Client: The target is an ABM domain-containing protein from Nakamurella: MTGSGPRDVTYRRWRLRPGVPAEAVRDLLRARIAPHYRTLDPAVELDLEQLQDAAAVLAIARWPDRTSYDRATQGPAYQAWLEAYRPILDEWDRLVEFETEWFTRGLL

The starting nanobody, numbered sequentially along its chain, is: QVQLQESGGGLVQAGGSLRLSCAASGSDRRFYKMGWYRQAPGKQREFVAISRGGRTDYAGSVKGRFTISRDNAKNTVYLQMNSLEPEDTAVYYCNVGDSTPEYWGQGTQVTVSA

Modelled complex:
Amino acid sequence: MTGSGPRDVTYRRWRLRPGVPAEAVRDLLRARIAPHYRTLDPAVELDLEQLQDAAAVLAIARWPDRTSYDRATQGPAYQAWLEAYRPILDEWDRLVEFETEWFTRGLL
Amino acid sequence: QVQLQESGGGLVQAGGSLRLSCAASGSDRRFYKMGWYRQAPGKQREFVAISRGGRTDYAGSVKGRFTISRDNAKNTVYLQMNSLEPEDTAVYYCNVGDSTPEYWGQGTQVTVSA
């Protein structure tokens, strides 16, 4: 239970490539993606859900607020963070293919 | 505060071409993802093209006709639209971001006449 205000949330739907189990995507998220994001903002919350009616997963990122995000994503430290993230994203792209995305902001 | 400025929309006849531009300003950020979406009257906003970490992805309906490119030094994304069809008529929006909430432009109208 955090004391943060409303969160900005990013939803991304990814199709699983043929033969790829959702568990492989989960394992990559746990082993590489989530630890990398914690170096940017330790309060970021990542989640992964499998669609029941499609070979796809829903990746969810919840951020504590816009101000924290704006501060964390500026300057050379953030650029270095992005470069280090690239090989992790290459692994991700071998498992899934992007379909769509949308964004919400909590009202509470 | 990130601000997006879209340009390049207009009226064009079927078979014609347009080039949309979107410049991001208001911070030193280099955005991991820059992309284009569109919304036709009475329809939901739909994905058109994205450039993400050196990769590009296109909606099936525009593949082969549209090309996304970016100039990281200018923090600008482009959409070259060739072989335009009346079905491409929409307000085109650029957005930028990464795994976090994105910033959207105000949109630029593209109208393709038969």
């Amino acid at each position: 239970m955090t004391g943060s205000g409303p969160r900005d949330v990013t939803y991304r739907r990814w199709r699983l490539r043929p033969g790829v189990p959702a568990e492989a995507v989960r394992d990559l998220l746990r082993a590489r993606i989530a630890p990398h994001y914690r170096t940017l903002d330790p309060a970021v919350e990542l989640d992964l859900e499998q669609l029941q009616d499609a070979a796809a997963v829903l990746a969810i990122a919840r951020w504590p607020d816009r101000t924290s995000y704006d501060r964390a994503t500026q300057g050379p430290a953030y650029q270095a963070w992005l470069e280090a993230y690239r090989p992790i994203l290459d692994e991700w792209d071998r498992l899934v293919e992007f379909e769509t995305e949308w964004f919400t902001r909590g009202l509470l | 505060q990130v601000q997006l400025q879209e340009s390049g929309g207009g009226l064009v006849q079927a078979g014609g071409s347009l080039r949309l531009s979107c410049a991001a300003s208001g911070s030193d950020r280099r955005f991991y993802k820059m992309g284009w979406y569109r919304q036709a009257p009475g329809k939901q906003r739909e994905f058109v093209a994205i450039s993400r970490g050196g990769r590009t992805d296109y909606a099936g309906s525009v593949k082969g006709r549209f090309t996304i490119s970016r100039d990281n030094a200018k923090n600008t994304v482009y959409l070259q639209m060739n072989s335009l069809e009346p079905e491409d008529t929409a307000v085109y929006y650029c957005n930028v971001g990464d795994s976090t909430p994105e910033y959207w432009g105000q949109g630029t109208q593209v109208t393709v006449s038969a």

Consultant: Every structure and binding effect here is a computed prediction, not a measurement.

Client: Which label fits Ile50→Gln + Ser99→Gly + Thr100→Ile in the binder: beneficial, detrimental or neutral?

Consultant: Beneficial, by a large predicted margin, so this becomes the current lead. In CDR2, Gln50 rests against target Phe98 as isoleucine did. In CDR3, Gly99 gives up serine's contact with target Tyr37, but its backbone hydrogen bonds extend from target Thr10 to Trp63 and Tyr69. Ile100 keeps threonine's packing on target Trp63 and adds Asp8, Arg66 and Tyr69. Glycine may let the loop settle closer while isoleucine covers aromatic surface, though no single mutation can take the credit.

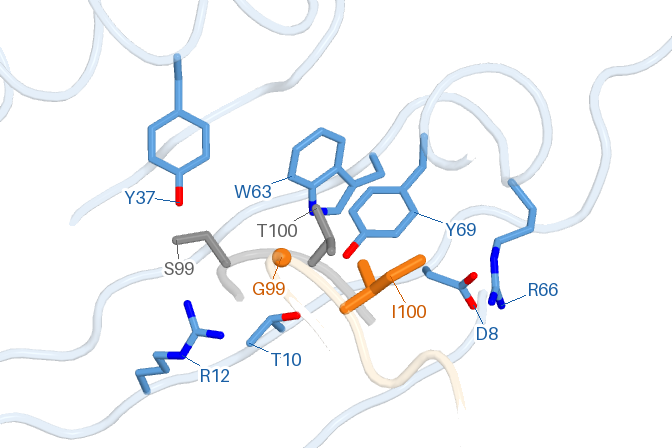
Thr100→Ile and Ser99→Gly near target Thr10, Trp63, Arg66 and Tyr69, with old side chains gray, new ones orange and target residues blue. Here and below, any dashes link polar atoms that lie close in one sampled model; the text goes by what most predictions agree on, which may be fewer bonds.

Client: How does Tyr32→Gly + Asp57→Phe + Gly99→Ala rank against the current lead?

Consultant: Far below it, with no reliable binding pose predicted. In the lead, CDR1's Tyr32 lies against target Leu82 and Leu89, and CDR2's Asp57 against target Phe98. Stripping the ring from that hydrophobic patch could be costly, as could crowding Gly99's backbone bonds with a methyl group.

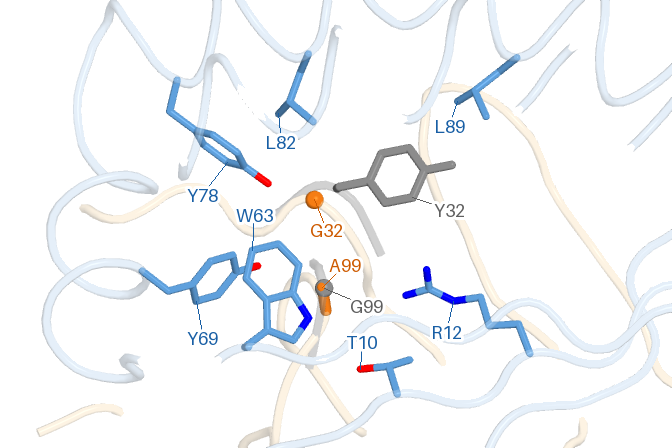
Gly99→Ala and Tyr32→Gly with target Thr10, Trp63, Tyr69, Leu82 and Leu89.

Client: What is the expected effect of Arg30→Lys + Glu102→Arg + Tyr103→Trp?

Consultant: Essentially no effect on binding is expected, and the lead stays. In CDR1, Arg30's hydrogen bonds to target Gln79 give way to a glancing contact. In CDR3, Glu102 bonded to target Arg66 and Tyr69, whereas arginine only grazes Arg66. Tyr103 hardly reached the target, and tryptophan finds no steady partner. Removing the repulsion between Glu102 and target Asp70 might offset the lost bonds.

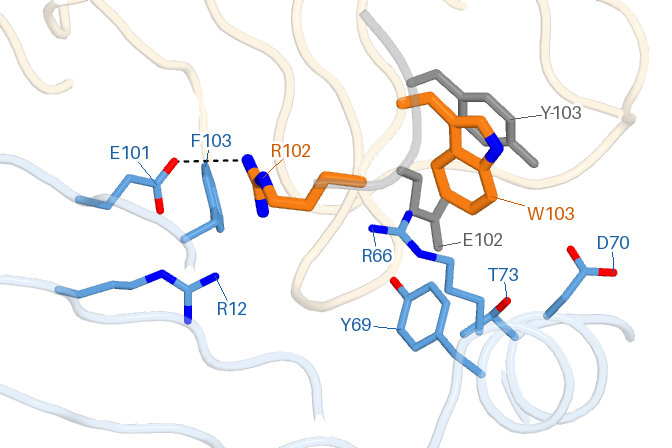
Glu102→Arg and Tyr103→Trp with target Arg66, Tyr69 and Asp70.

Client: Does Arg55→Glu + Pro101→Phe + Glu102→Pro weaken or strengthen the association?

Consultant: It is predicted to weaken it greatly, leaving no dependable pose. CDR2's Arg55 forms salt bridges with target Asp90 and Asp93, which would probably repel a glutamate. Pro101 sits against target Phe103, and replacing it while adding a proline next door could also distort CDR3.

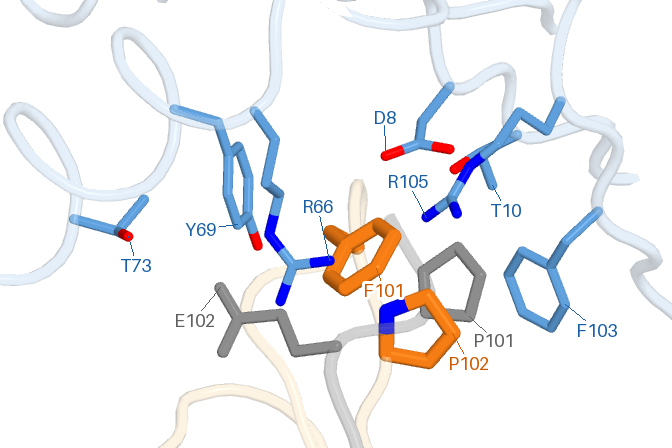
Pro101→Phe and Glu102→Pro laid onto the earlier design's pose, with target Arg66, Tyr69 and Phe103.

Client: Is Asn95→Glu + Asp98→Gln + Pro101→Val harmful or helpful?

Consultant: Very harmful, apparently: the prediction settles on no clear complex. All three sit in CDR3. Asn95 just brushes target Glu101, so glutamate could bring like charges together. Asp98 hydrogen-bonds to target Arg12, Tyr69 and Tyr78, where a longer side chain may fit poorly, and valine lacks the ring Pro101 sets against target Phe103.

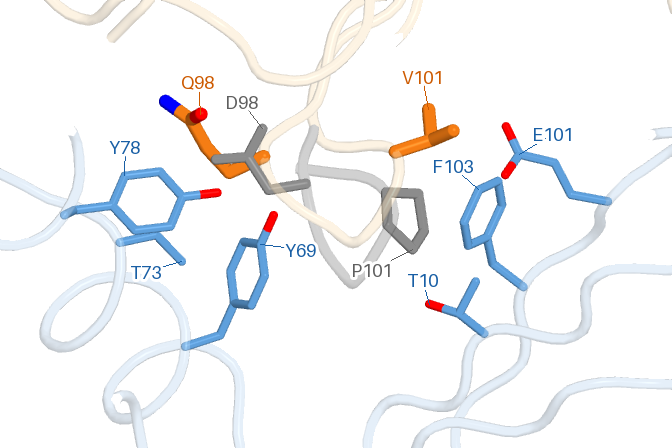
Asp98→Gln and Pro101→Val with target Tyr69, Tyr78 and Phe103.

Client: What label would you give Gln50→Phe alone?

Consultant: Strongly detrimental in the prediction, with no trustworthy pose. An aromatic partner for target Phe98 sounds attractive, but isoleucine and glutamine both pack there already. I infer that the rigid, bulkier ring lacks room.

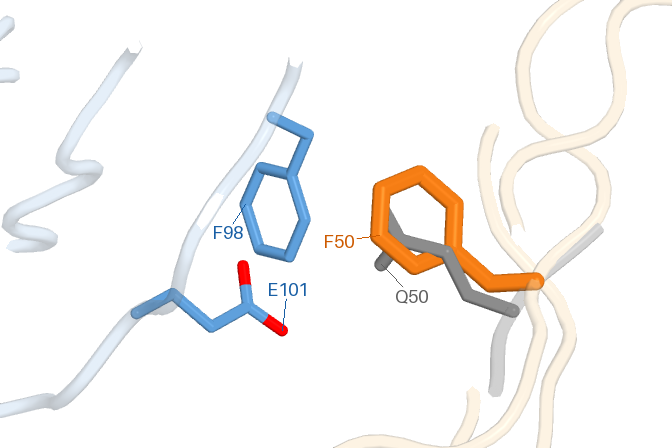
Gln50→Phe with target Phe98 and Glu101.

Client: Where does Arg30→Lys + Tyr32→Glu + Arg52→Leu rank?

Consultant: Far below the current lead in predicted binding, and its placement is unresolved. Lys30 appeared in a tolerated variant, so suspicion falls on the others. Glu32 would offer a charge to the target's leucines, while Leu52 cannot make the salt bridge to target Asp93 that CDR2's Arg52 forms as it lies against target Trp14.

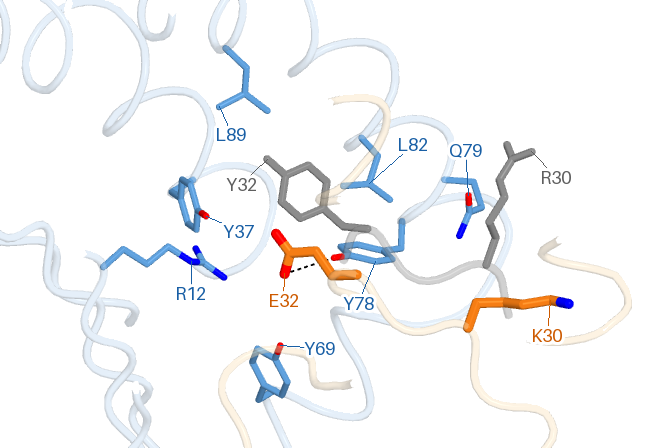
Tyr32→Glu and Arg30→Lys with target Gln79, Leu82 and Leu89.

Client: What should I expect from Tyr103→Gly?

Consultant: It is expected to enhance binding and becomes the current lead. Tyrosine only skimmed target Arg66, and glycine has no lasting contact. Elsewhere, binder Phe47 gains packing on target Thr100 and binder Ile100 a backbone bond to target Tyr69, while binder Arg30, Gly99 and Glu102 lose some hydrogen bonding. These exchanges don't clearly explain the gain.

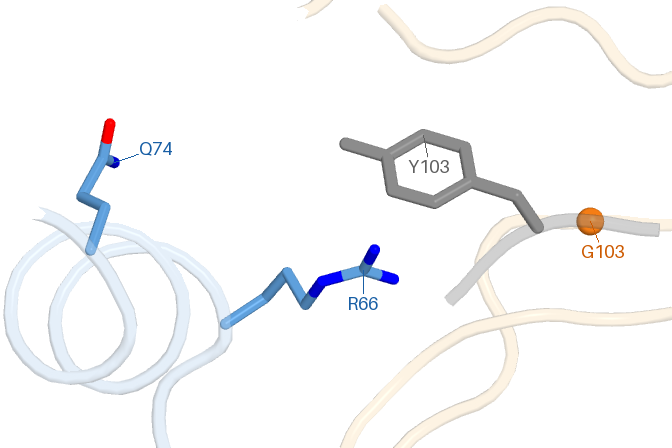
Tyr103→Gly with target Arg66 and Gln74.

Client: Does Tyr58→Asn + Asp98→Gly + Gly103→Tyr strengthen or weaken the association?

Consultant: It strengthens it in the prediction, so this variant takes over as the current lead. Position 58 in CDR2 and position 103 have no steady target contact before or after. Gly98 trades aspartate's bonds to target Tyr69 and Tyr78 for a backbone bond to target Arg12. Binder Tyr32 also picks up target Tyr85, and binder Arg55 packs against target Asp90. Adjacent glycines may help CDR3 fit, but that mutation isn't isolated. Tyrosine's return shows that a gain doesn't require Gly103.

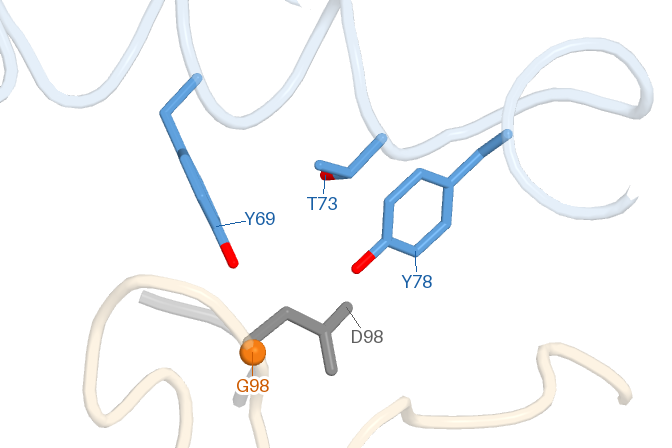
Asp98→Gly with target Tyr69, Thr73 and Tyr78.

Client: Is Tyr32→Thr + Arg55→Tyr + Gly99→Asn helpful or harmful?

Consultant: Severely harmful, going by a prediction that yields no convincing pose. Threonine probably cannot span target Leu82, Tyr85 and Leu89, tyrosine lacks Arg55's charge for the target's aspartates, and asparagine adds bulk where Gly99's backbone meets the target. Any of these could be responsible.

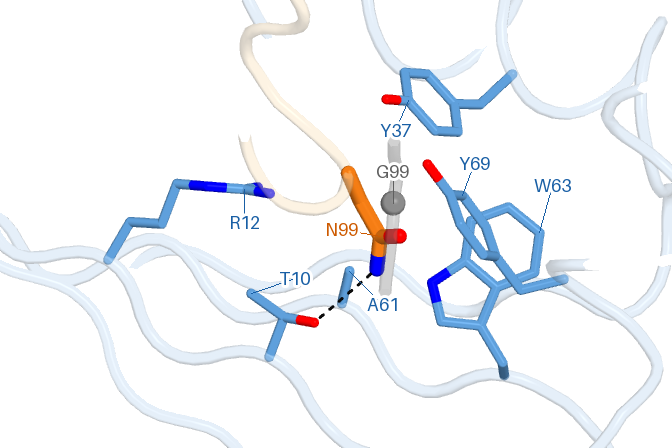
Gly99→Asn with target Thr10, Tyr37, Trp63 and Tyr69.

Client: Beneficial, detrimental or neutral for Glu102→Met?

Consultant: Detrimental, with a large predicted loss. Methionine still packs against target Tyr69, but the hydrogen bonds to Tyr69 and Arg66 disappear. The binder shifts, losing its Arg29 bond to target Thr73 and its Tyr37 packing on target Phe103. Since a variant containing Arg102 held level, negative charge seems unnecessary; a polar side chain may be what matters.

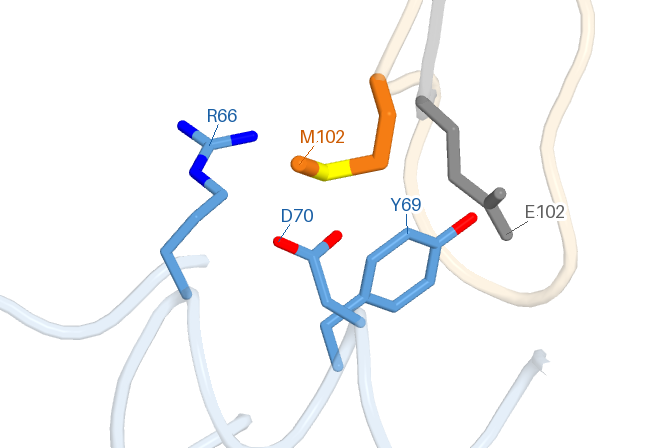
Glu102→Met with target Arg66, Tyr69 and Asp70.

Client: How would you rank Lys33→Met + Arg52→Tyr + Ile100→Val against the current lead?

Consultant: Far below it, with no credible complex predicted. CDR1's Lys33 pairs with target Glu101 and Arg52 with target Asp93, and neutral replacements cannot form those salt bridges. Valine also offers less surface than Ile100 to target Trp63, Arg66 and Tyr69. Their separate costs are unknown.

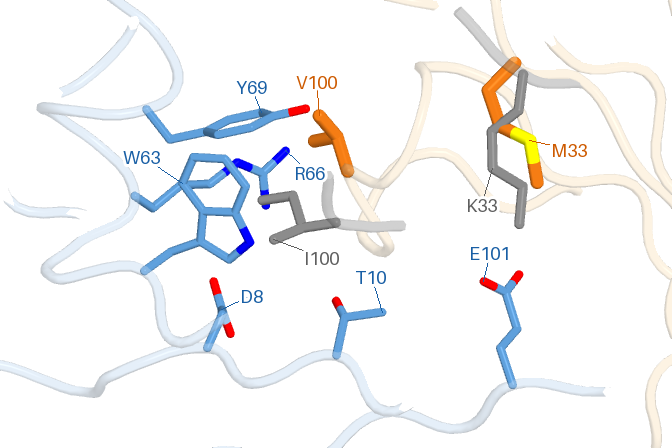
Ile100→Val and Lys33→Met laid onto the earlier design's pose, with target Trp63, Arg66, Tyr69 and Glu101.

Client: What effect is expected from Arg30→Asn + Arg52→Tyr + Gly99→Pro?

Consultant: It is expected to diminish binding sharply, and the pose is uncertain. Asparagine may fall short of Arg30's packing on target Gln79, and Arg52's charge is again removed. Proline stiffens the backbone and lacks an amide hydrogen, plausibly disrupting Gly99's bonds to target Thr10, Trp63 and Tyr69.

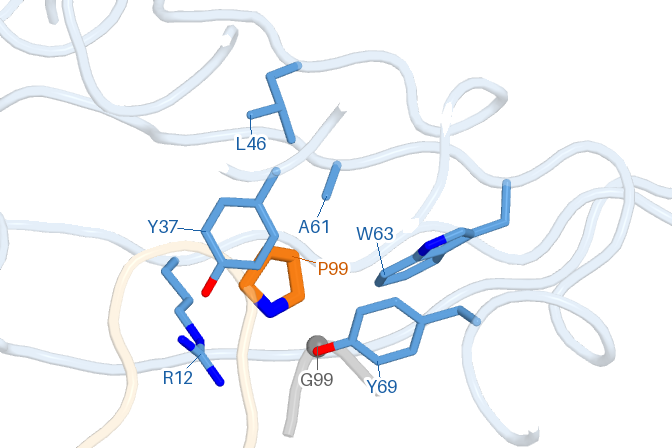
Gly99→Pro with target Tyr37, Trp63 and Tyr69.

Client: Does Tyr32→Val by itself weaken or strengthen the association?

Consultant: It weakens it greatly in the prediction, and no reliable pose remains. This isolates position 32: hydrophobic character alone seems insufficient. The patch formed by target Leu82, Tyr85 and Leu89 probably needs the reach and broad face of the ring.

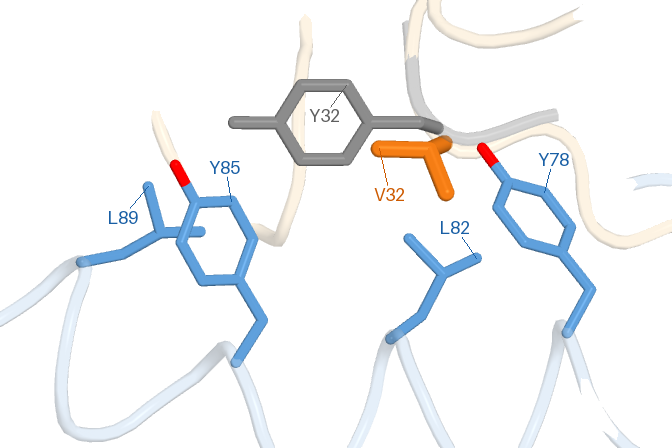
Tyr32→Val laid onto the earlier design's pose, with target Leu82, Tyr85 and Leu89.

Client: Is Tyr32→Leu + Gly53→Glu + Asp57→Leu harmful or helpful?

Consultant: Very harmful, as modelled. The binder moves, and Leu32 lands on target Glu101 and Phe103, away from tyrosine's patch. In CDR2, Gly53 grazed target Arg86 and Leu89 and Asp57 met target Phe98, but neither replacement holds a contact. Binder Gln50 and Arg52 lose their packing too, suggesting that the new contacts cannot compensate for the old arrangement.

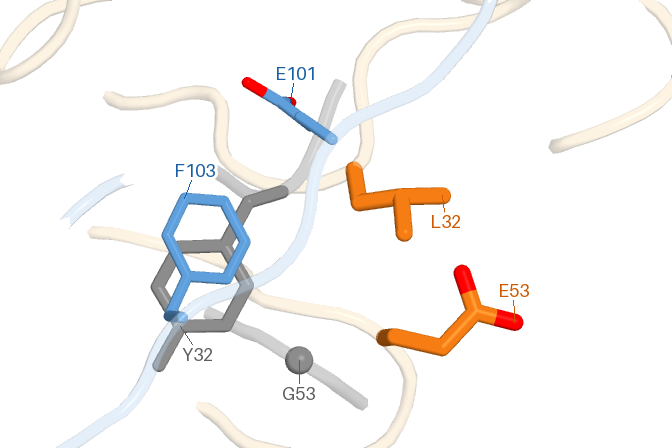
Tyr32→Leu and Gly53→Glu, with the old binder laid onto the new pose beside target Glu101 and Phe103.

Client: Which label fits Arg29→Ile + Asp57→Trp + Gly99→Asp?

Consultant: Detrimental, by a wide predicted margin. In CDR1, Ile29 loses arginine's bond to the backbone of target Thr73. Trp57 reaches beyond target Phe98 to Trp14 and Leu89, and Asp99 bonds to target Thr10, Tyr37, Trp63 and Tyr69 while forming a salt bridge with Arg12. Yet the pose shifts, and binder Tyr32 loses target Leu82 and Tyr85. Local gains may come at the expense of the overall fit.

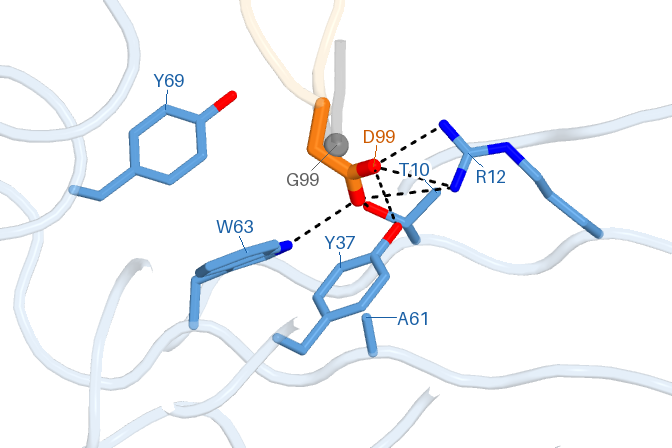
Gly99→Asp with target Thr10, Arg12, Tyr37, Trp63 and Tyr69.

Client: Which design is best overall?

Consultant: The one carrying Ile50→Gln + Tyr58→Asn + Asp98→Gly + Ser99→Gly + Thr100→Ile. It is predicted to bind far better than the start, with a confidently modelled interface.

Its sequence is: QVQLQESGGGLVQAGGSLRLSCAASGSDRRFYKMGWYRQAPGKQREFVAQSRGGRTDNAGSVKGRFTISRDNAKNTVYLQMNSLEPEDTAVYYCNVGGGIPEYWGQGTQVTVSA

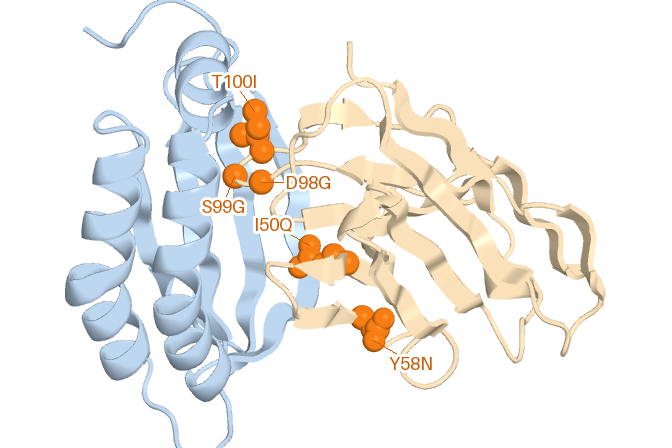
The whole final complex, with the target pale blue, the binder pale orange and side chains that differ from the start as orange spheres.

Client: What does this target want from a binder?

Consultant: The predictions favor a CDR3 that approaches closely through its backbone: Gly98 at target Arg12, and Gly99 at target Thr10, Trp63 and Tyr69. Beside them, hydrophobic Ile100 covers target Trp63, Arg66 and Tyr69, and polar Glu102 bonds to the latter two. Binder Pro101, with framework Tyr37 and Trp104, meets target Phe103.

They also favor a large aromatic at binder position 32 for target Leu82, Tyr85 and Leu89, and a medium-sized side chain at 50 for target Phe98. Positive charges face the acidic sites: binder Lys33 at target Glu101, Arg52 and Arg55 at target Asp93, Arg55 also at Asp90, and framework Lys63 at target Glu97. Binder position 103 appears permissive.

The clearest things to avoid, each predicted to be costly alone, are valine at 32, phenylalanine at 50 and methionine at 102. Adding a side chain back at 99 or removing the positive charge at 33, 52 or 55 also looks unfavorable, though that evidence comes only from combined mutations.